# Designing a minibinder for a bacterial STAS domain protein

The site on this bacterial STAS domain protein posed a problem of mixed chemistry. Its largely helical surface placed leucine, valine and methionine beside serines, amides and several positively charged side chains. A binder had to cover the greasy parts without depriving their polar neighbours of partners.

Target sequence: MLSPKVELRTEQGILYAEFWDCLRLDPAPVKDLLSKYKTAAAEGSRPDLIIDFSGVTFAGSAALSGFVNLQRTCRQNGGRILLCNLEPTVSEAFRLSRLDSMFSFVADPPAAFQALDA

Starting minibinder, 91 residues: MIKIKRVTVKGYRVEVEFTDGKVFAFSTERVGGIPVSFEEGSDPFEFFDNADEAFESAGKEEEMDDWVNLLFSDDEDETQEAINILKELAQ

Modelled complex:
Amino acid sequence: MLSPKVELRTEQGILYAEFWDCLRLDPAPVKDLLSKYKTAAAEGSRPDLIIDFSGVTFAGSAALSGFVNLQRTCRQNGGRILLCNLEPTVSEAFRLSRLDSMFSFVADPPAAFQALDA
Amino acid sequence: MIKIKRVTVKGYRVEVEFTDGKVFAFSTERVGGIPVSFEEGSDPFEFFDNADEAFESAGKEEEMDDWVNLLFSDDEDETQEAINILKELAQ
């Protein structure tokens, strides 16, 4: 990979993830995010995670496993995961599998930071 | 520690009973390309919490991420392998 498809950084004291060049979100960027999140949490970061789906217009069903593993890891660390800026086609994948109850969906990043009292 | 008590497979329906008495069911019928869909009333949050504990009880906590990847794979043979792993844990 010449450049990462996912970025994880700290914004307002909270872990914040964005996907780049992911019109179709494949499993690999989500697995990379899981690895980055585990490293950040092991280094002592606050365990909450905001994932910004801006620019993602489709998520393949195989990418769902990465989000399940993210949620499991985040919950085990005592954190919350919030998903924002989802296009309807992307949120549909969660709903069709009935995984939507595992996640918190908010409209945009300001709503996500407000939900976490940032 | 929670373990898998029984796994029942009938057609595409997979039912998992845990030793705490909780029962969950999901379908592996690929409708719209979705490899797994949980039945109404089967909370995936609780299912994966129980599955995590069952893998830990078996000394296989390090395998849980990979098992989830198999379950949601685009490859039906890998999804079937994930189901077979559940059956092996249900001894």
């Amino acid at each position: 990979m010449l450049s990462p498809k996912v970025e994880l950084r700290t914004e307002q004291g909270i872990l914040y993830a964005e996907f780049w060049d992911c019109l179709r979100l494949d499993p690999a960027p989500v697995k990379d995010l899981l690895s980055k999140y585990k490293t950040a949490a092991a280094e002592g970061s606050r365990p909450d995670l905001i994932i910004d789906f801006s620019g993602v217009t489709f998520a393949g069903s195989a990418a769902l496993s990465g989000f399940v593993n993210l949620q499991r890891t985040c919950r085990q660390n005592g954190g919350r995961i919030l998903l924002c800026n989802l296009e309807p086609t992307v949120s549909e994948a969660f709903r069709l599998s009935r995984l939507d109850s595992m996640f918190s969906f908010v409209a945009d990043p300001p709503a996500a930071f407000q939900a976490l009292d940032a | 520690m929670i373990k898998i008590k029984r796994v029942t497979v009938k057609g595409y329906r997979v039912e998992v009973e845990f030793t705490d008495g909780k029962v969950f069911a999901f379908s592996t019928e690929r409708v719209g390309g979705i490899p797994v869909s949980f039945e109404e009333g089967s909370d995936p949050f609780e299912f994966f919490d129980n599955a995590d504990e069952a893998f830990e009880s078996a000394g296989k906590e390090e395998e849980m991420d990979d098992w989830v990847n198999l379950l949601f794979s685009d490859d039906e043979d890998e999804t079937q392998e994930a189901i077979n792993i559940l059956k092996e844990l249900a001894q």

The binder met the site with a loop and two helices. The loop ran past target Ser61, Leu96 and Ser97. The first helix lay across target Leu99, Met102, Arg72 and Arg75, and the second faced target Ser65, Val68 and Asn69.

All structures and effects described here were computed by prediction, and none was measured. Each candidate was made from the incumbent, the best design so far, and compared with it.

## 1. F48Y+M64L

Predicted affinity decreased sharply with F48Y+M64L. In the binder's first helix, Tyr48 still lay against target Val68, Arg72 and Met102, and in the second, Leu64 still touched target Arg72. The binder's loop, however, lost its backbone hydrogen bonds to target Ser61 and Ser97. An added hydroxyl in a greasy spot may have shifted the fit, but neither swap was tested alone.

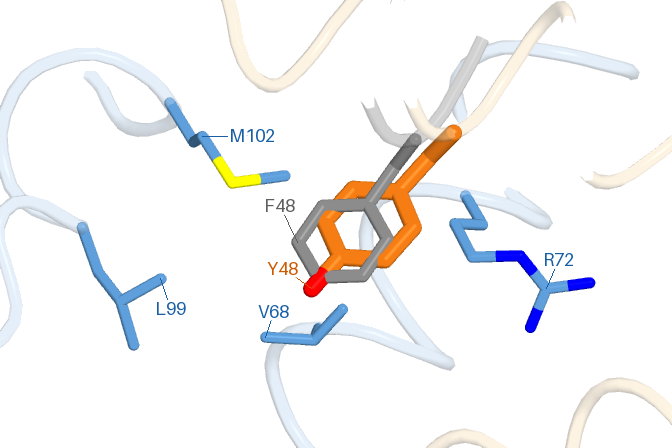
F48Y beside target Val68, Arg72, Leu99 and Met102, with the old side chain gray, the new one orange and target residues blue. In every panel, a dashed line is a polar contact in that particular model; only those that persist from model to model count as bonds in the text.

## 2. G32F+E40Q

G32F+E40Q was predicted to improve binding, and both loop swaps were carried forward. Binder Gly32 had made no steady contact, whereas Phe32 rested on target Leu96. Position 40 only grazed target Arg98 in either form. The new hydrophobic contact seemed the likelier explanation, although the pairing left the credit unassigned.

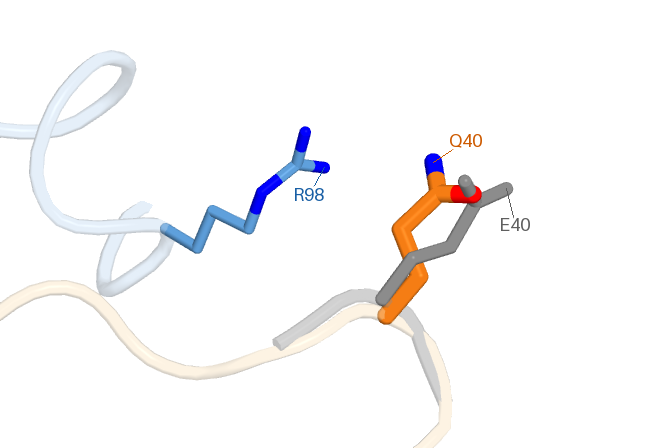
E40Q beside target Arg98.

## 3. F48L

F48L was predicted to be severely damaging. Binder Leu48 kept target Arg72 but no longer reached Val68 or Met102. The binder's loop also let go of target Leu96 and Ser61, and new contacts elsewhere did not compensate. Leucine apparently lacked the breadth to span this patch as the ring had.

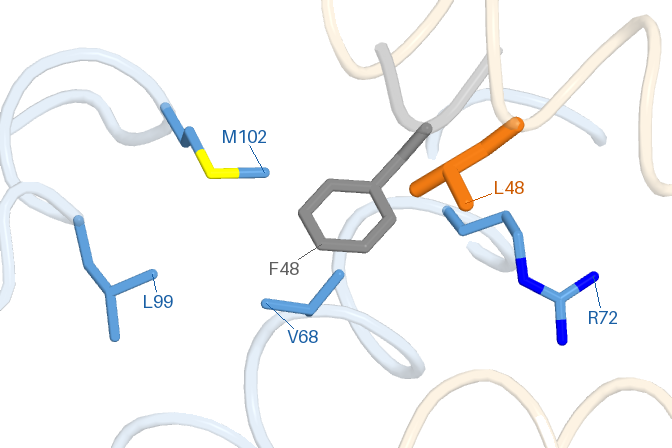
F48L with target Val68, Arg72, Leu99 and Met102.

## 4. P44Y+D49E

The predicted effect of P44Y+D49E, both in the first helix, was strongly negative. Binder Tyr44 retained proline's partners, target Leu99 and Met102, and Glu49 preserved the salt bridge to target Arg75. Binder Phe32 came away from target Leu96, but the contacts hardly explained so large a drop.

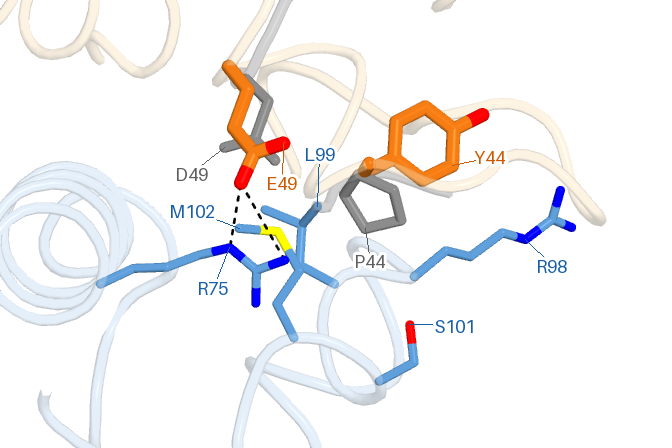
P44Y+D49E near target Arg75, Arg98, Leu99, Ser101 and Met102.

## 5. N69L

N69L was expected to reduce affinity. From the second helix, binder Asn69 had hydrogen bonded to Ser65 and Asn69 of the target, and leucine merely brushed them. A hydrophobic side chain was probably a poor neighbour for these polar groups.

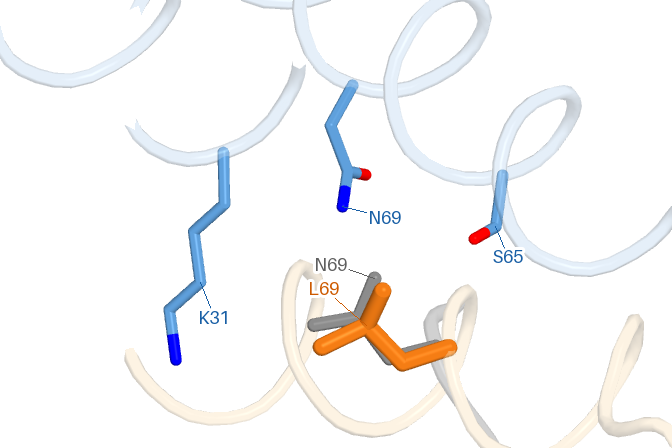
N69L facing target Lys31, Ser65 and Asn69.

## 6. F32Y+F48Y

F32Y+F48Y was predicted to impair binding. Binder Tyr32 lost the contact with target Leu96, while Tyr48 kept the partners of Phe48. The binder's loop again gave up backbone hydrogen bonds to target Ser61 and Ser97. That loss in both Tyr48 candidates cast suspicion on its hydroxyl, without isolating it.

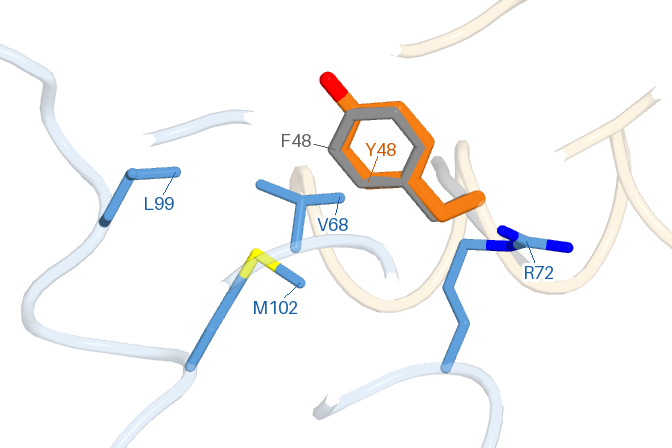
F48Y against target Val68, Arg72, Leu99 and Met102.

## 7. F38Q+Q40E

With F38Q+Q40E, predicted affinity decreased greatly, and the binder could not be placed reliably. Its loop residue Phe38 had covered target Leu99 and shared a backbone hydrogen bond with target Ser97. Since Glu40 had been present in the starting design, losing the ring was the more plausible cause.

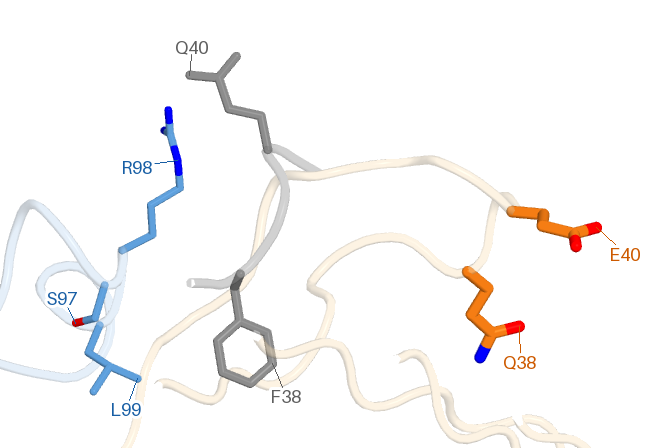
F38Q+Q40E laid onto the earlier design's pose, with target Ser97, Arg98 and Leu99.

## 8. E39A+V68F

E39A+V68F had a large negative predicted effect and yielded no trustworthy binding geometry. In the incumbent, loop residue Glu39 had only skimmed target Arg98, whereas binder Val68 sat against target Ser65, Val68 and Asn69. A phenyl ring may have been too bulky between the helices, though the loop swap could have contributed.

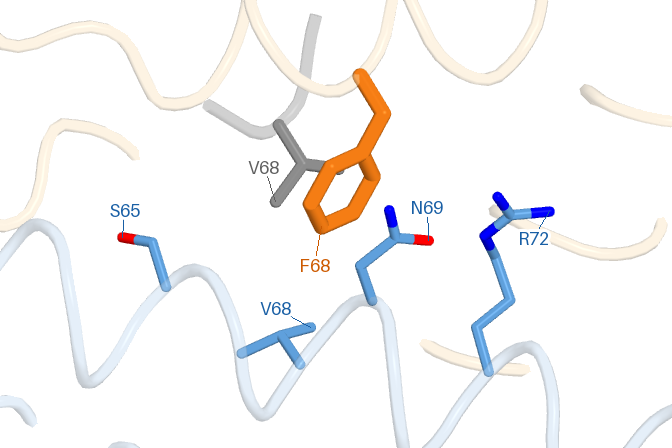
V68F among target Ser65, Val68, Asn69 and Arg72.

## 9. D74T

D74T was predicted to be damaging. Binder Asp74, in the loop after the second helix, had lightly touched target Ser61 and Ala62, and threonine stayed near Ala62 only. Such marginal contacts offered no clear explanation.

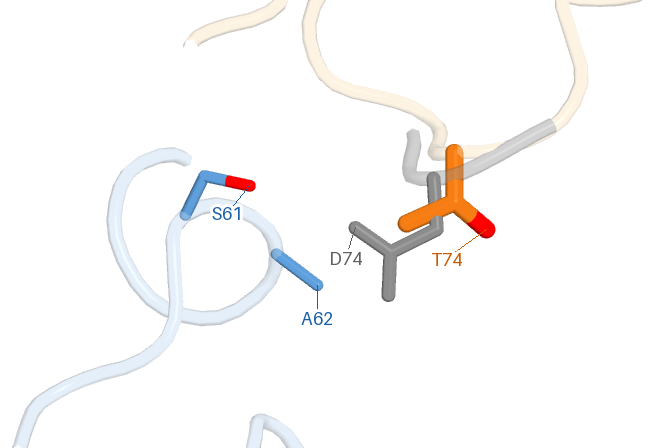
D74T near target Ser61 and Ala62.

## 10. I34M+D52R

I34M+D52R was expected to reduce affinity substantially. Binder Ile34 had nestled against target Ala93, Leu96 and Ser97, but methionine lay on Ser61 instead. In the first helix, Asp52 had formed a salt bridge with target Arg72 and a hydrogen bond with target Gln76. Arginine lost both and put a positive charge beside Arg72. Either the lost packing or the repulsion could have been responsible.

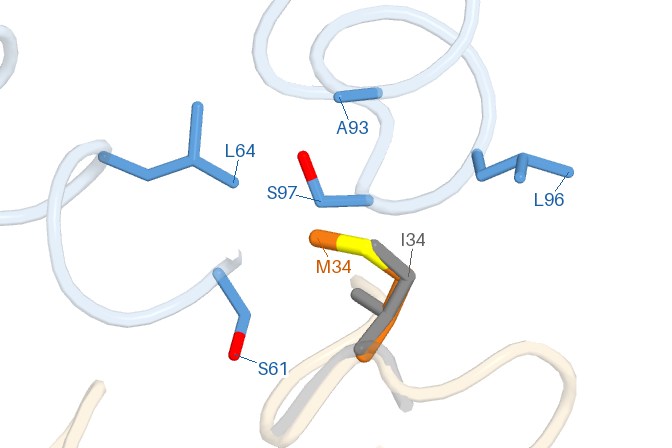
I34M with target Ser61, Leu64, Ala93, Leu96 and Ser97.

## 11. D65F

Predicted affinity decreased steeply with D65F. From the second helix, binder Asp65 had made salt bridges to target Lys38 and Arg72. Phenylalanine kept the backbone hydrogen bond to target Asn69 and gained a contact with target Leu34, but could pair with neither charge. The salt bridges appeared to be worth much more than the added packing.

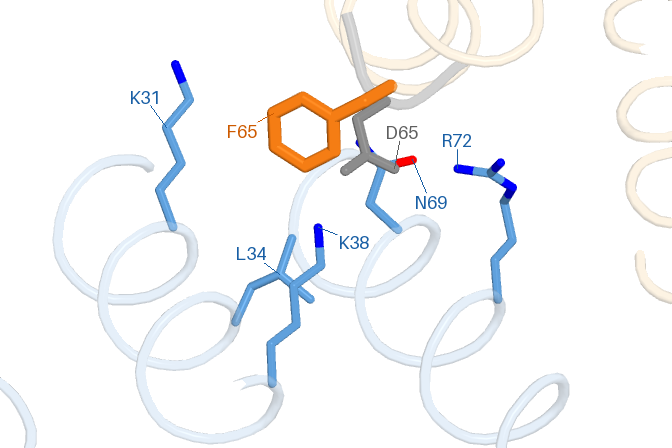
D65F among target Lys31, Leu34, Lys38, Asn69 and Arg72.

## 12. V68K

V68K was predicted to impair binding severely. Binder Lys68 left target Ser65 and reached target Arg72, which lost its contacts with binder Met64 and Asp65 while gaining a salt bridge to Asp49. A long cationic side chain probably disturbed the network around that arginine. As with candidate 8, the result suggested a space suited to a compact residue.

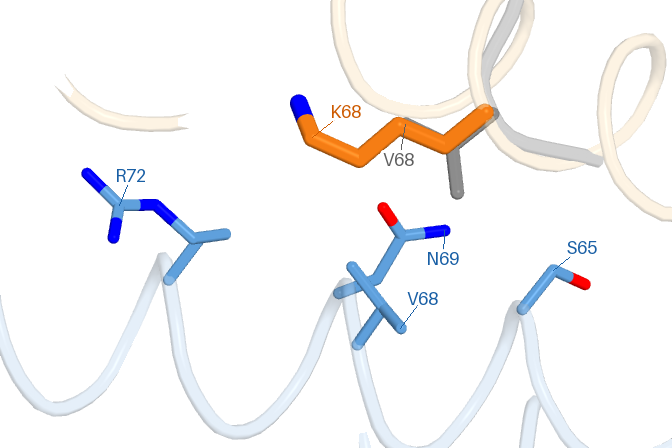
V68K beside target Ser65, Val68, Asn69 and Arg72.

## 13. F45E

F45E was expected to enhance affinity and gave the new incumbent. In the first helix, binder Phe45 had leaned on target Gln71, Arg75 and Met102. Glutamate gave up Met102 but hydrogen bonded to Gln71 and formed a salt bridge with Arg75 while still lying along it. This polar edge seemed better served by complementary charge than by an aromatic cover.

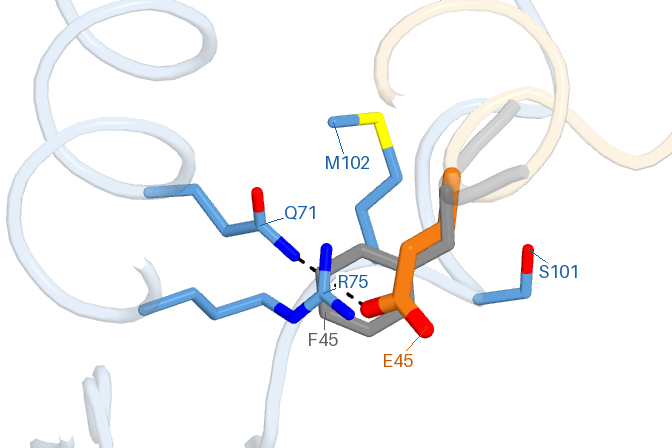
F45E with target Gln71, Arg75, Ser101 and Met102.

## 14. I4V

I4V was predicted to be tolerated, with essentially no change, and was not kept. Neither side chain at this position near the binder's N terminus made steady contact with the target, so trimming a methyl group presumably mattered little.

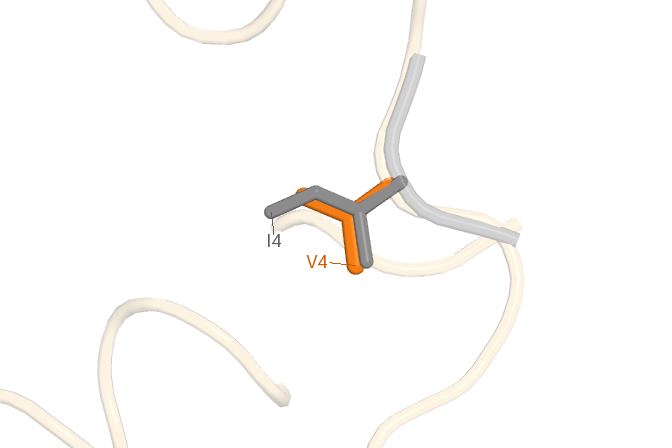
I4V, with no target residue close enough to be drawn.

## 15. E45K+F72L

The predicted effect of E45K+F72L was negative. Binder Lys45 replaced the salt bridge to target Arg75 with a meeting of like charges. In the second helix, Phe72 had spanned target Leu64, Ser65, Val68 and Leu99, whereas leucine reached only Ser65 and Val68. The binder's loop also shed contacts. Repulsion and reduced coverage were both plausible causes and could not be separated.

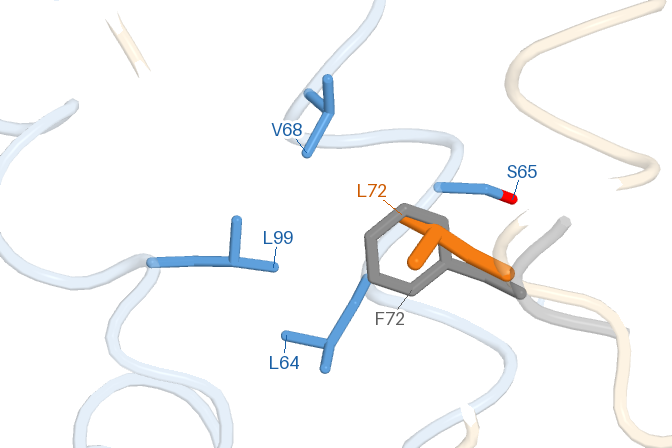
F72L against target Leu64, Ser65, Val68 and Leu99.

## 16. Q40K+N69T

Q40K+N69T left predicted affinity about unchanged, so the incumbent stayed. Binder Lys40 lay against target Arg98, as glutamine had in the incumbent, while Thr69 lost the hydrogen bonds to target Ser65 and Asn69. Unless the swaps offset each other, those bonds were dispensable, and leucine's earlier penalty may have reflected its bulk or greasiness.

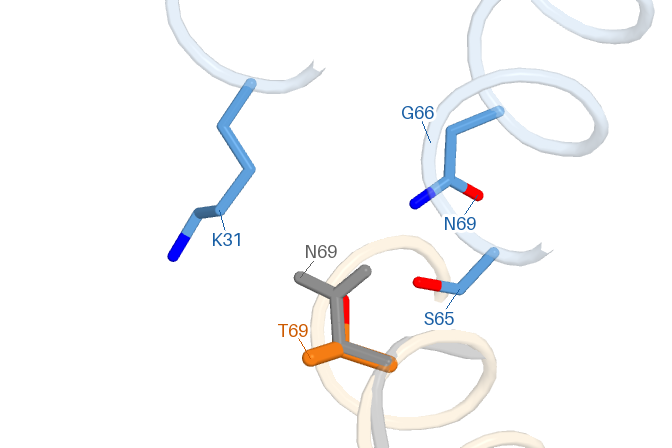
N69T near target Lys31, Ser65, Gly66 and Asn69.

## 17. P35A

P35A was predicted to be advantageous and was kept. In the binder's loop, Pro35 had scarcely met target Ser61, whereas Ala35 made a backbone hydrogen bond to it. That serine also gained a bond to the backbone of binder Phe72 and lost the one to Gly33. Replacing proline frees a backbone NH and relaxes the chain, either of which may have allowed the rearrangement.

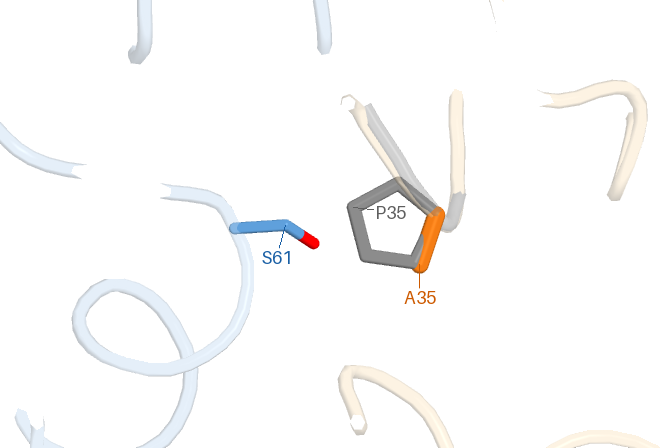
P35A beside target Ser61.

## What the predictions favored

Candidate 17 was the best design overall. It carried G32F+P35A+E40Q+F45E, had a confidently modelled interface, and was predicted to bind far better than the start.

Final sequence: MIKIKRVTVKGYRVEVEFTDGKVFAFSTERVFGIAVSFEQGSDPEEFFDNADEAFESAGKEEEMDDWVNLLFSDDEDETQEAINILKELAQ

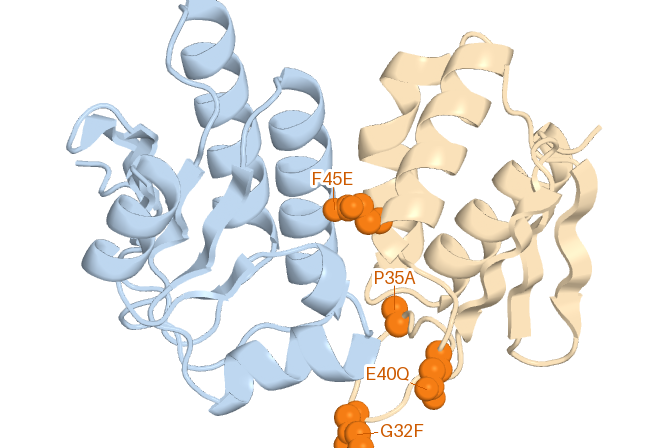
The final complex, with the target pale blue, the binder pale orange and side chains that differ from the start as orange spheres.

Over the hydrophobic patch of target Val68, Leu99 and Met102, the predictions favored phenylalanine at binder positions 38, 48 and 72, with compact Pro44 and Val68 alongside. Of these, only positions 48 and 68 were tested by single swaps. In the binder's loop, the preferred design had hydrophobic Phe32 and Ile34 on target Leu96, and alanine at 35, whose backbone bonded to target Ser61.

Around that patch, the predictions favored acidic side chains at binder positions 45, 49, 52 and 65, facing target Arg75, Arg72 and Lys38, with the clearest evidence at 45 and 65. A small polar residue appeared to suit binder position 69, while 4 and 40 seemed permissive. The changes to avoid, as modelled, were positive charges near target Arg72 or Arg75, smaller or more polar replacements for the central phenylalanines, bulk at binder position 68, and a hydrophobic residue at binder position 65 or 69.